Engineer: The target is a winged helix-turn-helix transcriptional regulator from the Terrabacteria group: MASDPFKALGDPHRRAIVELLGKGPRSVQEIADDLPISRPAVSRHLRLLKSARLVIDESKGARRLYQLHGAGVEAAQKYLDEVWGEAAARFRLLAENTKPARRKR

The starting binder is a nanobody: QGQLVESGGGLVQPGGSLRLSCADAGDNFSDAIMAWYRQAPGKERELVARIWLSVFIKYADFVKGRFTISRDNAKSTLYLQMNSLKPEDTAMYYCARGPLSSRGTLYWGQGTRVTVSA

Predicted structure:
Amino acid sequence: MASDPFKALGDPHRRAIVELLGKGPRSVQEIADDLPISRPAVSRHLRLLKSARLVIDESKGARRLYQLHGAGVEAAQKYLDEVWGEAAARFRLLAENTKPARRKR
Amino acid sequence: QGQLVESGGGLVQPGGSLRLSCADAGDNFSDAIMAWYRQAPGKERELVARIWLSVFIKYADFVKGRFTISRDNAKSTLYLQMNSLKPEDTAMYYCARGPLSSRGTLYWGQGTRVTVSA
């Protein structure tokens, strides 16, 4: 599967989890305390975010903490740069070849 | 609907500040990738900043920490806080929305003018 951050972050709860982890590492319970979904649902979303390489986890004593995967976030950023670069290039080509008629009042 | 309306431009002295706003009447603002572009006379439009969620934020190199992009999903509004303004920041500033895929197009507002002069 291509690294498409829109697919991984199409779900609003996964977006909320990523935003929480942007503020620092958190356990499943800490995430569940801040979201209107169950702990098992949070765990399921974290697995999907891990498979998309947007988060990682590590054991710290008896706790498992999740955090953003820096390299994964950077890869997603590069994907967005490419997508927007192509869209901006298409806009320039259209403007150069078909100067839009503009009417003002 | 789905139109972008920029506001907050004006005339300001070098070193001054302005806050630009972009109201987005389109659906699913919280899912949108939003950006500010600018265009000086005789130049091509250039990216100023892009935001998707609070995590995926990109600034053009010329920003150098002077501008901050943000969004308020409850108000469907995109912001650009512009500090330490310089004469070379003089341009028409445009809000842009999309694309959500590699085949999409950007949607543009009509722009708001920023003039930085002594």

Where do they meet?

Analyst: On a mostly helical surface. Numbering each chain sequentially, with no antibody scheme, the binder's CDR2 covers target F6, L9, V18, V73 and L80, while CDR3 lies along target W84 to R90. CDR1 and the framework also make contact. All structures and binding changes here are computed predictions, not measurements.

Engineer: With that nanobody as the reference, predict the effect of R50→K + F56→E on complex formation.

Analyst: It is predicted to be strongly disfavoured. Binder R50 hydrogen-bonds to target Q77, pairs with D81 and rests on L80 and W84, while binder F56 sits against target L9, V73 and A76. The mutant has no reliable pose. Lysine may not reproduce arginine's bonds, and glutamate probably suits that nonpolar patch poorly.

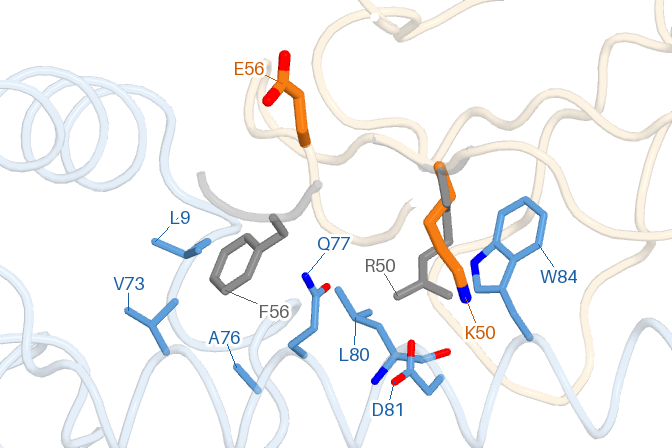
R50→K + F56→E overlaid on the reference pose, with old side chains gray, new ones orange, and target residues including V73, D81 and W84 blue. The close-ups each come from a single predicted structure, whose polar contacts are dashed; the discussion ignores those that don't recur across predictions.

Engineer: Would ordering P99→F + S102→H give me a better binder?

Analyst: No, an equivalent one is predicted. Binder P99 lies against target W84 and A87, and binder S102 has a backbone hydrogen bond with target R90. Both replacements only graze W84 in a shifted pose. Binder Y37 gains a hydrogen bond to W84's backbone, perhaps offsetting lost packing.

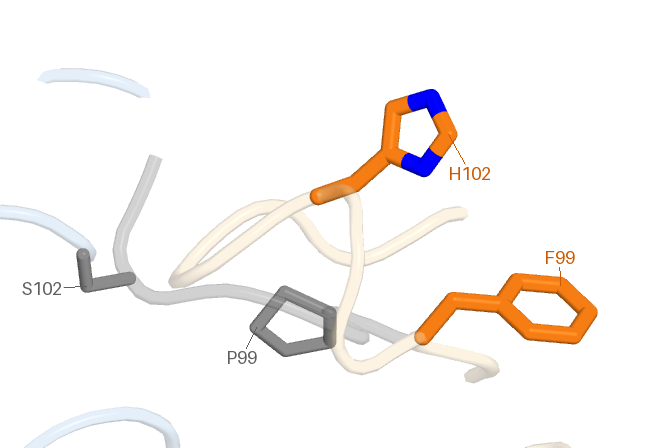
P99→F + S102→H, with the reference overlaid on the mutant's pose.

Engineer: Tell me if I33→M + F56→I + R103→W compromises binding.

Analyst: Yes, predicted binding is compromised. Binder M33 adds target L80 and position 103 stays peripheral, but binder I56 trades target L9, V73 and A76 for Q77. Binder E44 also loses its salt bridge to target R92. Either loss could contribute.

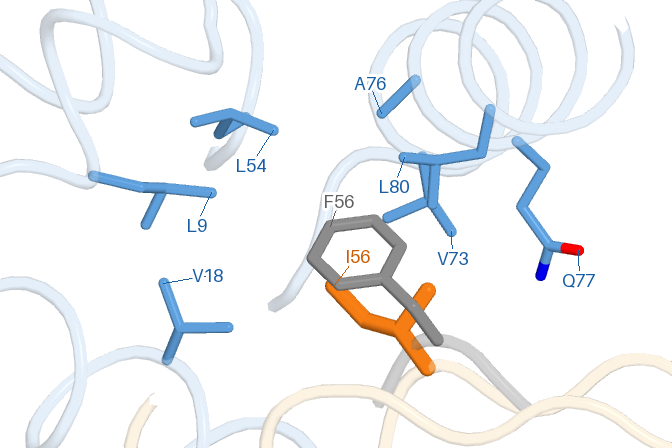
F56→I among target L9, V73, A76 and Q77.

Engineer: If I introduce D31→S + I57→N, what happens to binding?

Analyst: It is expected to stay put. Binder S31 still touches target R15, without the salt bridge, and binder I33 picks up target F6. Position 57 keeps its backbone hydrogen bond with target Q77, which plausibly depends little on the side chain.

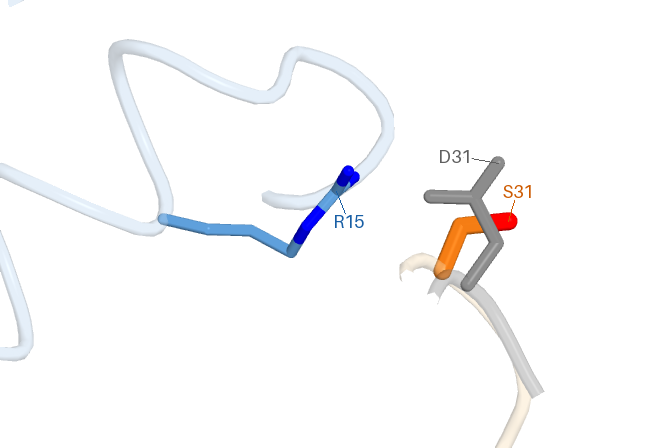
D31→S beside target R15.

Engineer: What does V55→F + I57→Y do to complex formation?

Analyst: It is predicted to be disfavoured. Binder F55 keeps target V18 and V73 but loses L68, while binder Y57 retains the backbone bond with target Q77. A ring may fit position 55 less well than compact valine, though the tyrosine could share the blame.

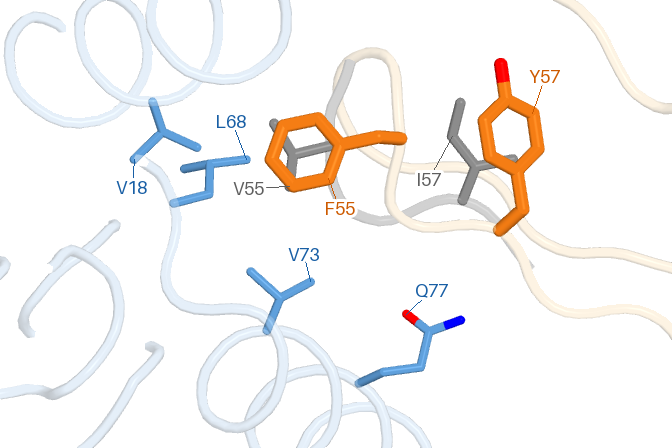
V55→F + I57→Y with target V18, L68, V73 and Q77.

Engineer: Would R50→M + V55→M be a better binder to order?

Analyst: No, a far worse one is predicted, with no dependable pose. Methionine cannot make binder R50's salt bridge to target D81, a plausible cause. The longer chain at binder 55 might also crowd target V18, L68 and V73.

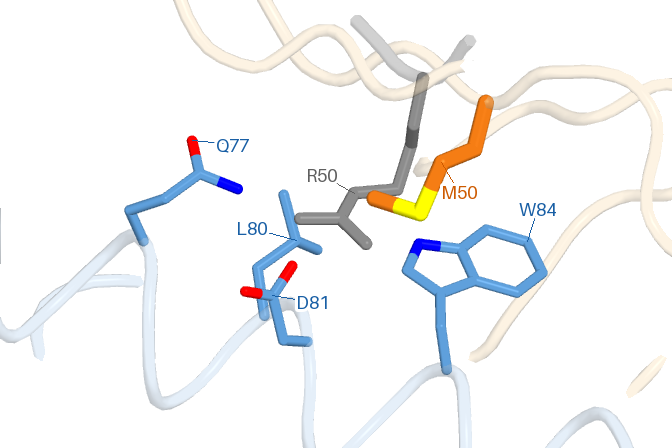
R50→M with target Q77, L80, D81 and W84.

Engineer: Does R50→T + F56→Y + A96→L compromise binding?

Analyst: Yes, severely in the prediction, and the mutant cannot be placed with confidence. Threonine is short and neutral, so it probably forfeits binder R50's links to target Q77 and D81. That is inseparable here from the hydroxyl added at binder 56 or the bulk at 96, which previously just brushes target W84.

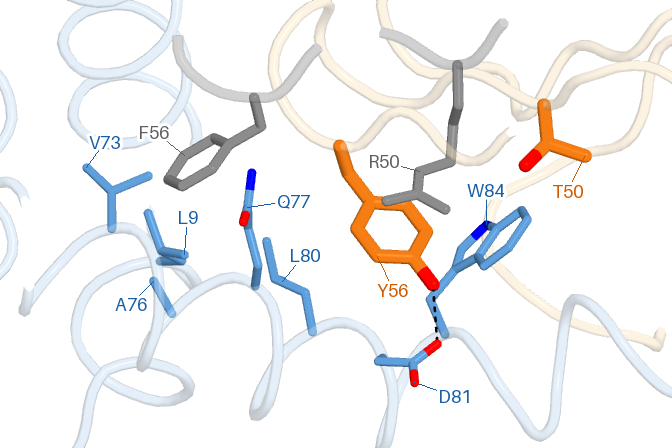
R50→T + F56→Y with target V73, Q77, D81 and W84.

Engineer: Suppose I introduce R50→M + F56→D. What happens?

Analyst: Predicted binding decreases sharply, and no trustworthy pose emerges. The mutations remove the binder's positive charge at 50, facing target D81, and put a negative one toward target L9, V73 and A76. Burying an unpaired carboxylate is costly, so both may hurt.

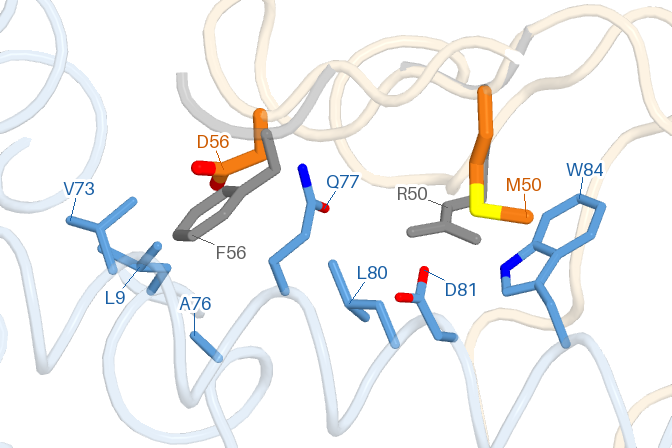
R50→M + F56→D overlaid on the reference pose, with target L9, V73, A76 and D81.

Engineer: Predict the outcome of W52→Y + F56→Y + L106→I.

Analyst: It is predicted to leave complex formation about the same. Binder Y52 keeps target F6 but loses L9 and L80, binder Y56 exchanges target L9 for F6, and binder I106 loses target A88. Keeping aromatic and aliphatic character seems sufficient. Since Y56 is tolerated here, R50→T or A96→L more likely explains the earlier triple mutant.

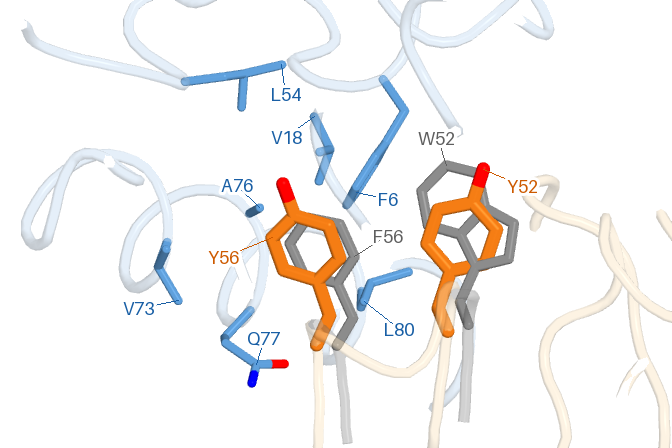
W52→Y + F56→Y with target F6, V73, A76 and L80.

Engineer: Would ordering D31→V + R103→E improve on what I have?

Analyst: No, the modelled binder is equivalent. Binder V31 touches target R15 without pairing charges, and binder E103, like the arginine, hardly reaches target R90. The R15 salt bridge again looks dispensable.

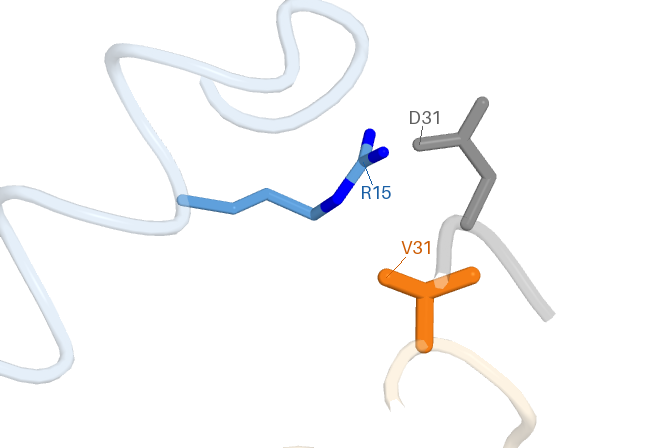
D31→V next to target R15.

Engineer: Tell me whether I33→V + L100→R compromises binding.

Analyst: It doesn't; it greatly strengthens predicted binding, and this mutant becomes the reference. Binder V33 touches target F6 and L80 as well as the original W84, while binder R100 lies against target F6 as leucine does before it. The smaller valine may let the surfaces settle closer, but neither mutation can be credited alone.

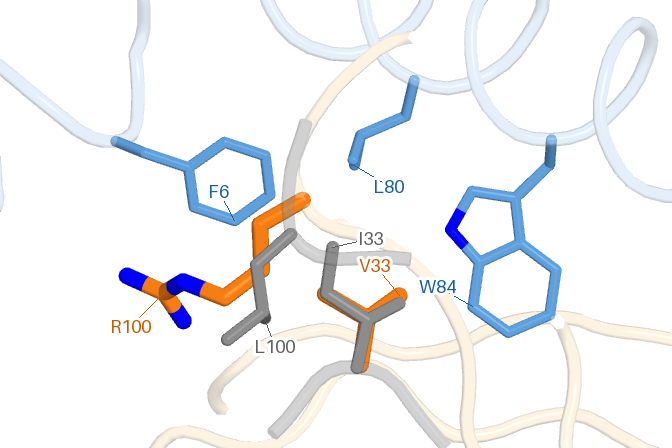
I33→V + L100→R with target F6, L80 and W84.

Engineer: If I add R97→Y + P99→K to that reference, what happens?

Analyst: Computed binding decreases greatly. In the reference, binder P99 nestles against target V83, W84 and A87, with a backbone hydrogen bond to W84. Binder K99 only skims W84, and Y97 has no steady contact. The pose shifts, and binder A35 and Y37 lose W84 too. Lysine may suit this nonpolar spot poorly, or R97 may support the loop.

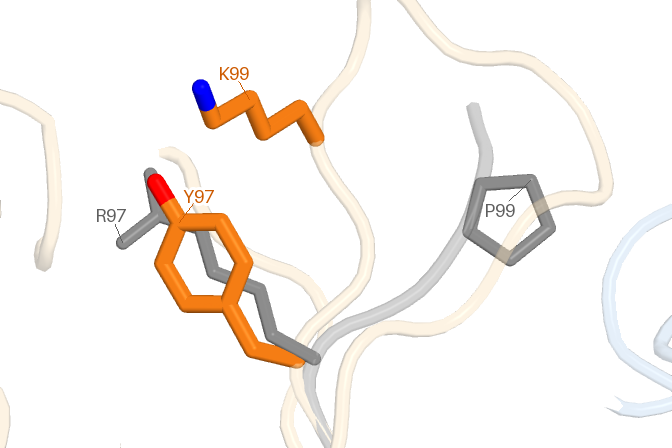
R97→Y + P99→K, with the reference superimposed on the mutant's pose.

Engineer: How does A35→M + W52→V + A96→K affect complex formation?

Analyst: It is predicted to be heavily disfavoured, without a credible pose. Both binder alanines lie by target W84, where long side chains may clash. Valine also removes the binder ring covering target P5, F6, L9 and L80. Any of these could be responsible.

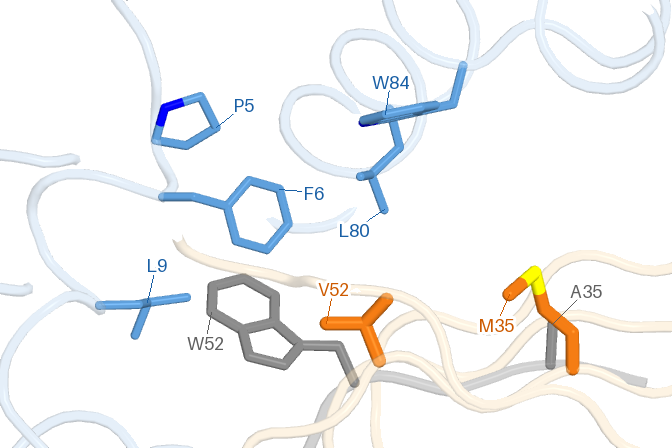
A35→M + W52→V with target P5, F6, L9, L80 and W84.

Engineer: Would F56→H + P99→L give me a better binder?

Analyst: No, a much worse one is expected, and its placement is uncertain. Histidine may be too polar for target L9, V73 and A76, while leucine removes proline's backbone constraint beside target W84. An earlier mutant tolerates phenylalanine at binder 99, so proline is not always required.

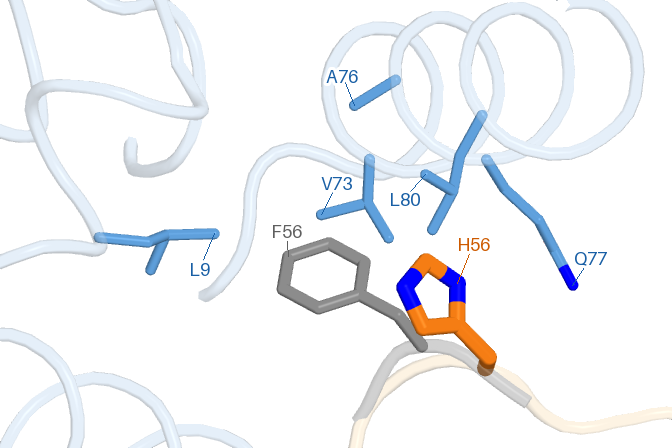
F56→H with target L9, V73, A76 and L80.

Engineer: Is binding compromised by D31→Y + L53→K + S54→K?

Analyst: Yes, predicted binding suffers badly. Binder D31 and L53 touch target R15, and binder S54 hydrogen-bonds to target E19. Lysines near R15 could be repelled and disrupt those bonds, but there is no reliable mutant pose to confirm that.

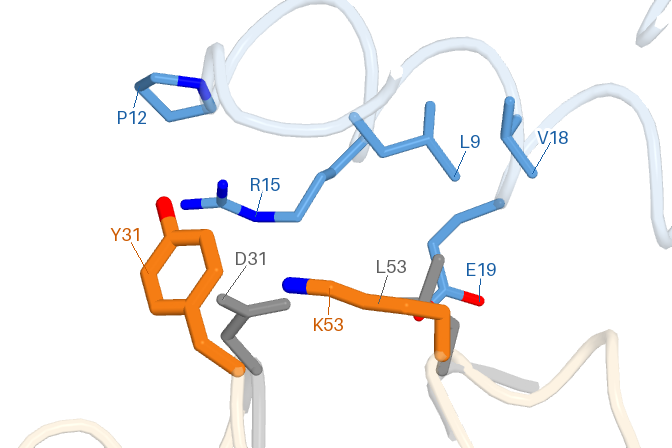
D31→Y + L53→K overlaid on the reference pose, with target P12, R15 and E19.

Engineer: What happens to binding with W52→Y + L106→I?

Analyst: Predicted binding increases, making this the reference. Binder Y52 keeps only target F6, and binder I106 retains target W84, A87 and A88. Binder F56 gains target F6 and binder A96 closes on target W84, but other contacts disappear, so the gain has no clear explanation. The earlier neutral mutant with this pair also carries Y56 and lacks V33 and R100, so context seems to matter.

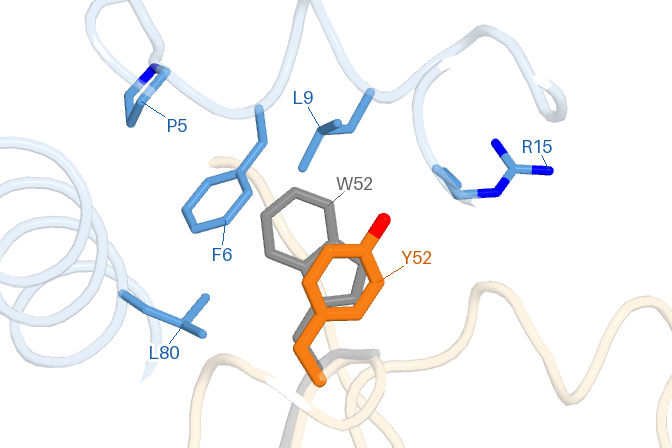
W52→Y with target P5, F6, L9 and L80.

Engineer: Predict the effect of V55→I + R100→S on complex formation.

Analyst: It is predicted to be disfavoured. Binder I55 keeps target V18 and L68. In this reference, binder R100 hydrogen-bonds to the backbone of target F6 and L9, whereas serine merely touches F6. Losing those bonds probably outweighs any relief from removing a positive charge near target R15, though I55 may contribute.

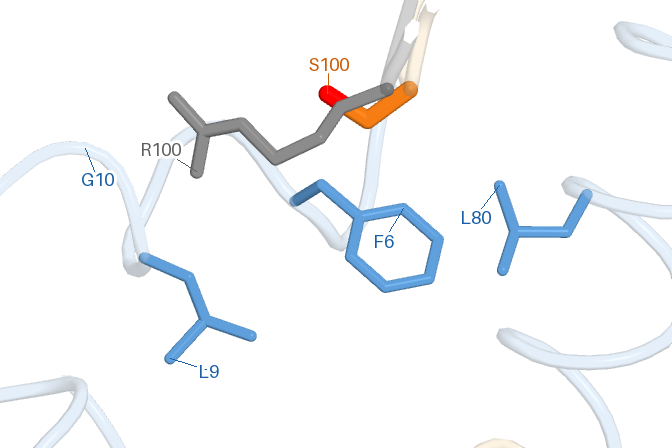
R100→S with target F6, L9, G10 and L80.

Engineer: Would ordering V33→L + I57→Q + K58→R give me a better binder?

Analyst: Yes, a better one is predicted, and it becomes the reference. Binder R58 forms salt bridges with target E74 and D81, where lysine pairs only with D81. Binder L33 adds target L80 to W84, and binder Q57 keeps the backbone bond with target Q77. Broader charge pairing and fuller packing may both help.

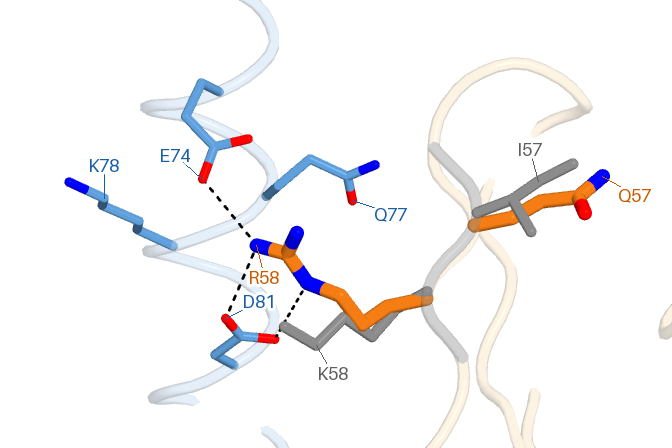
I57→Q + K58→R with target E74, Q77, K78 and D81.

Engineer: Which design is best overall?

Analyst: That one, predicted to bind far better than the start. It carries I33→L + W52→Y + I57→Q + K58→R + L100→R + L106→I: QGQLVESGGGLVQPGGSLRLSCADAGDNFSDALMAWYRQAPGKERELVARIYLSVFQRYADFVKGRFTISRDNAKSTLYLQMNSLKPEDTAMYYCARGPRSSRGTIYWGQGTRVTVSA

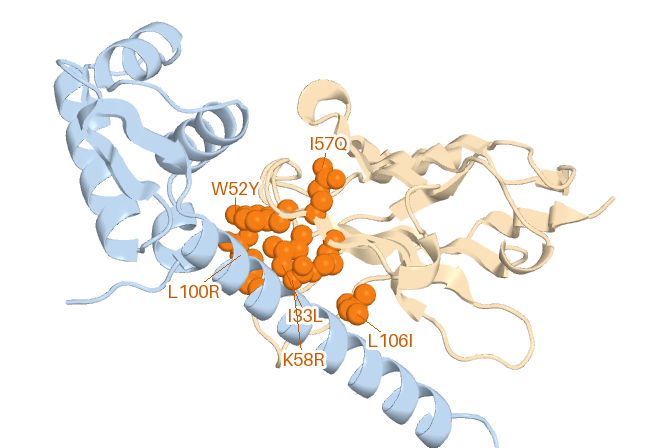
The final complex, with the target pale blue, the binder pale orange and side chains that differ from the start as orange spheres.

Engineer: What does this target want from a binder?

Analyst: The predictions favour nonpolar packing bordered by arginines, although the mutations come in groups, so each position's role is inferred. On the binder, they favour an aromatic ring at 52 against target F6, phenylalanine at 56 against target L9, V73 and A76, and compact valine at 55 against target V18 and L68. Around target W84 and A87, they favour aliphatic binder residues at 33 and 106, alanines at 35 and 96, and proline at 99.

For polar contacts, they favour binder R50 and R58 facing target Q77, D81 and E74, binder S54 facing target E19, and keeping binder R100, although its bonds to the target backbone do not appear in every model. Binder positions 31, 57 and 103 look more permissive.

They argue against replacing binder R50, since every mutant doing so is predicted to be far worse. They also discourage acids, histidine or isoleucine at binder 56, bulk at 35, 55 and 96, and lysines at 53, 54 and 99.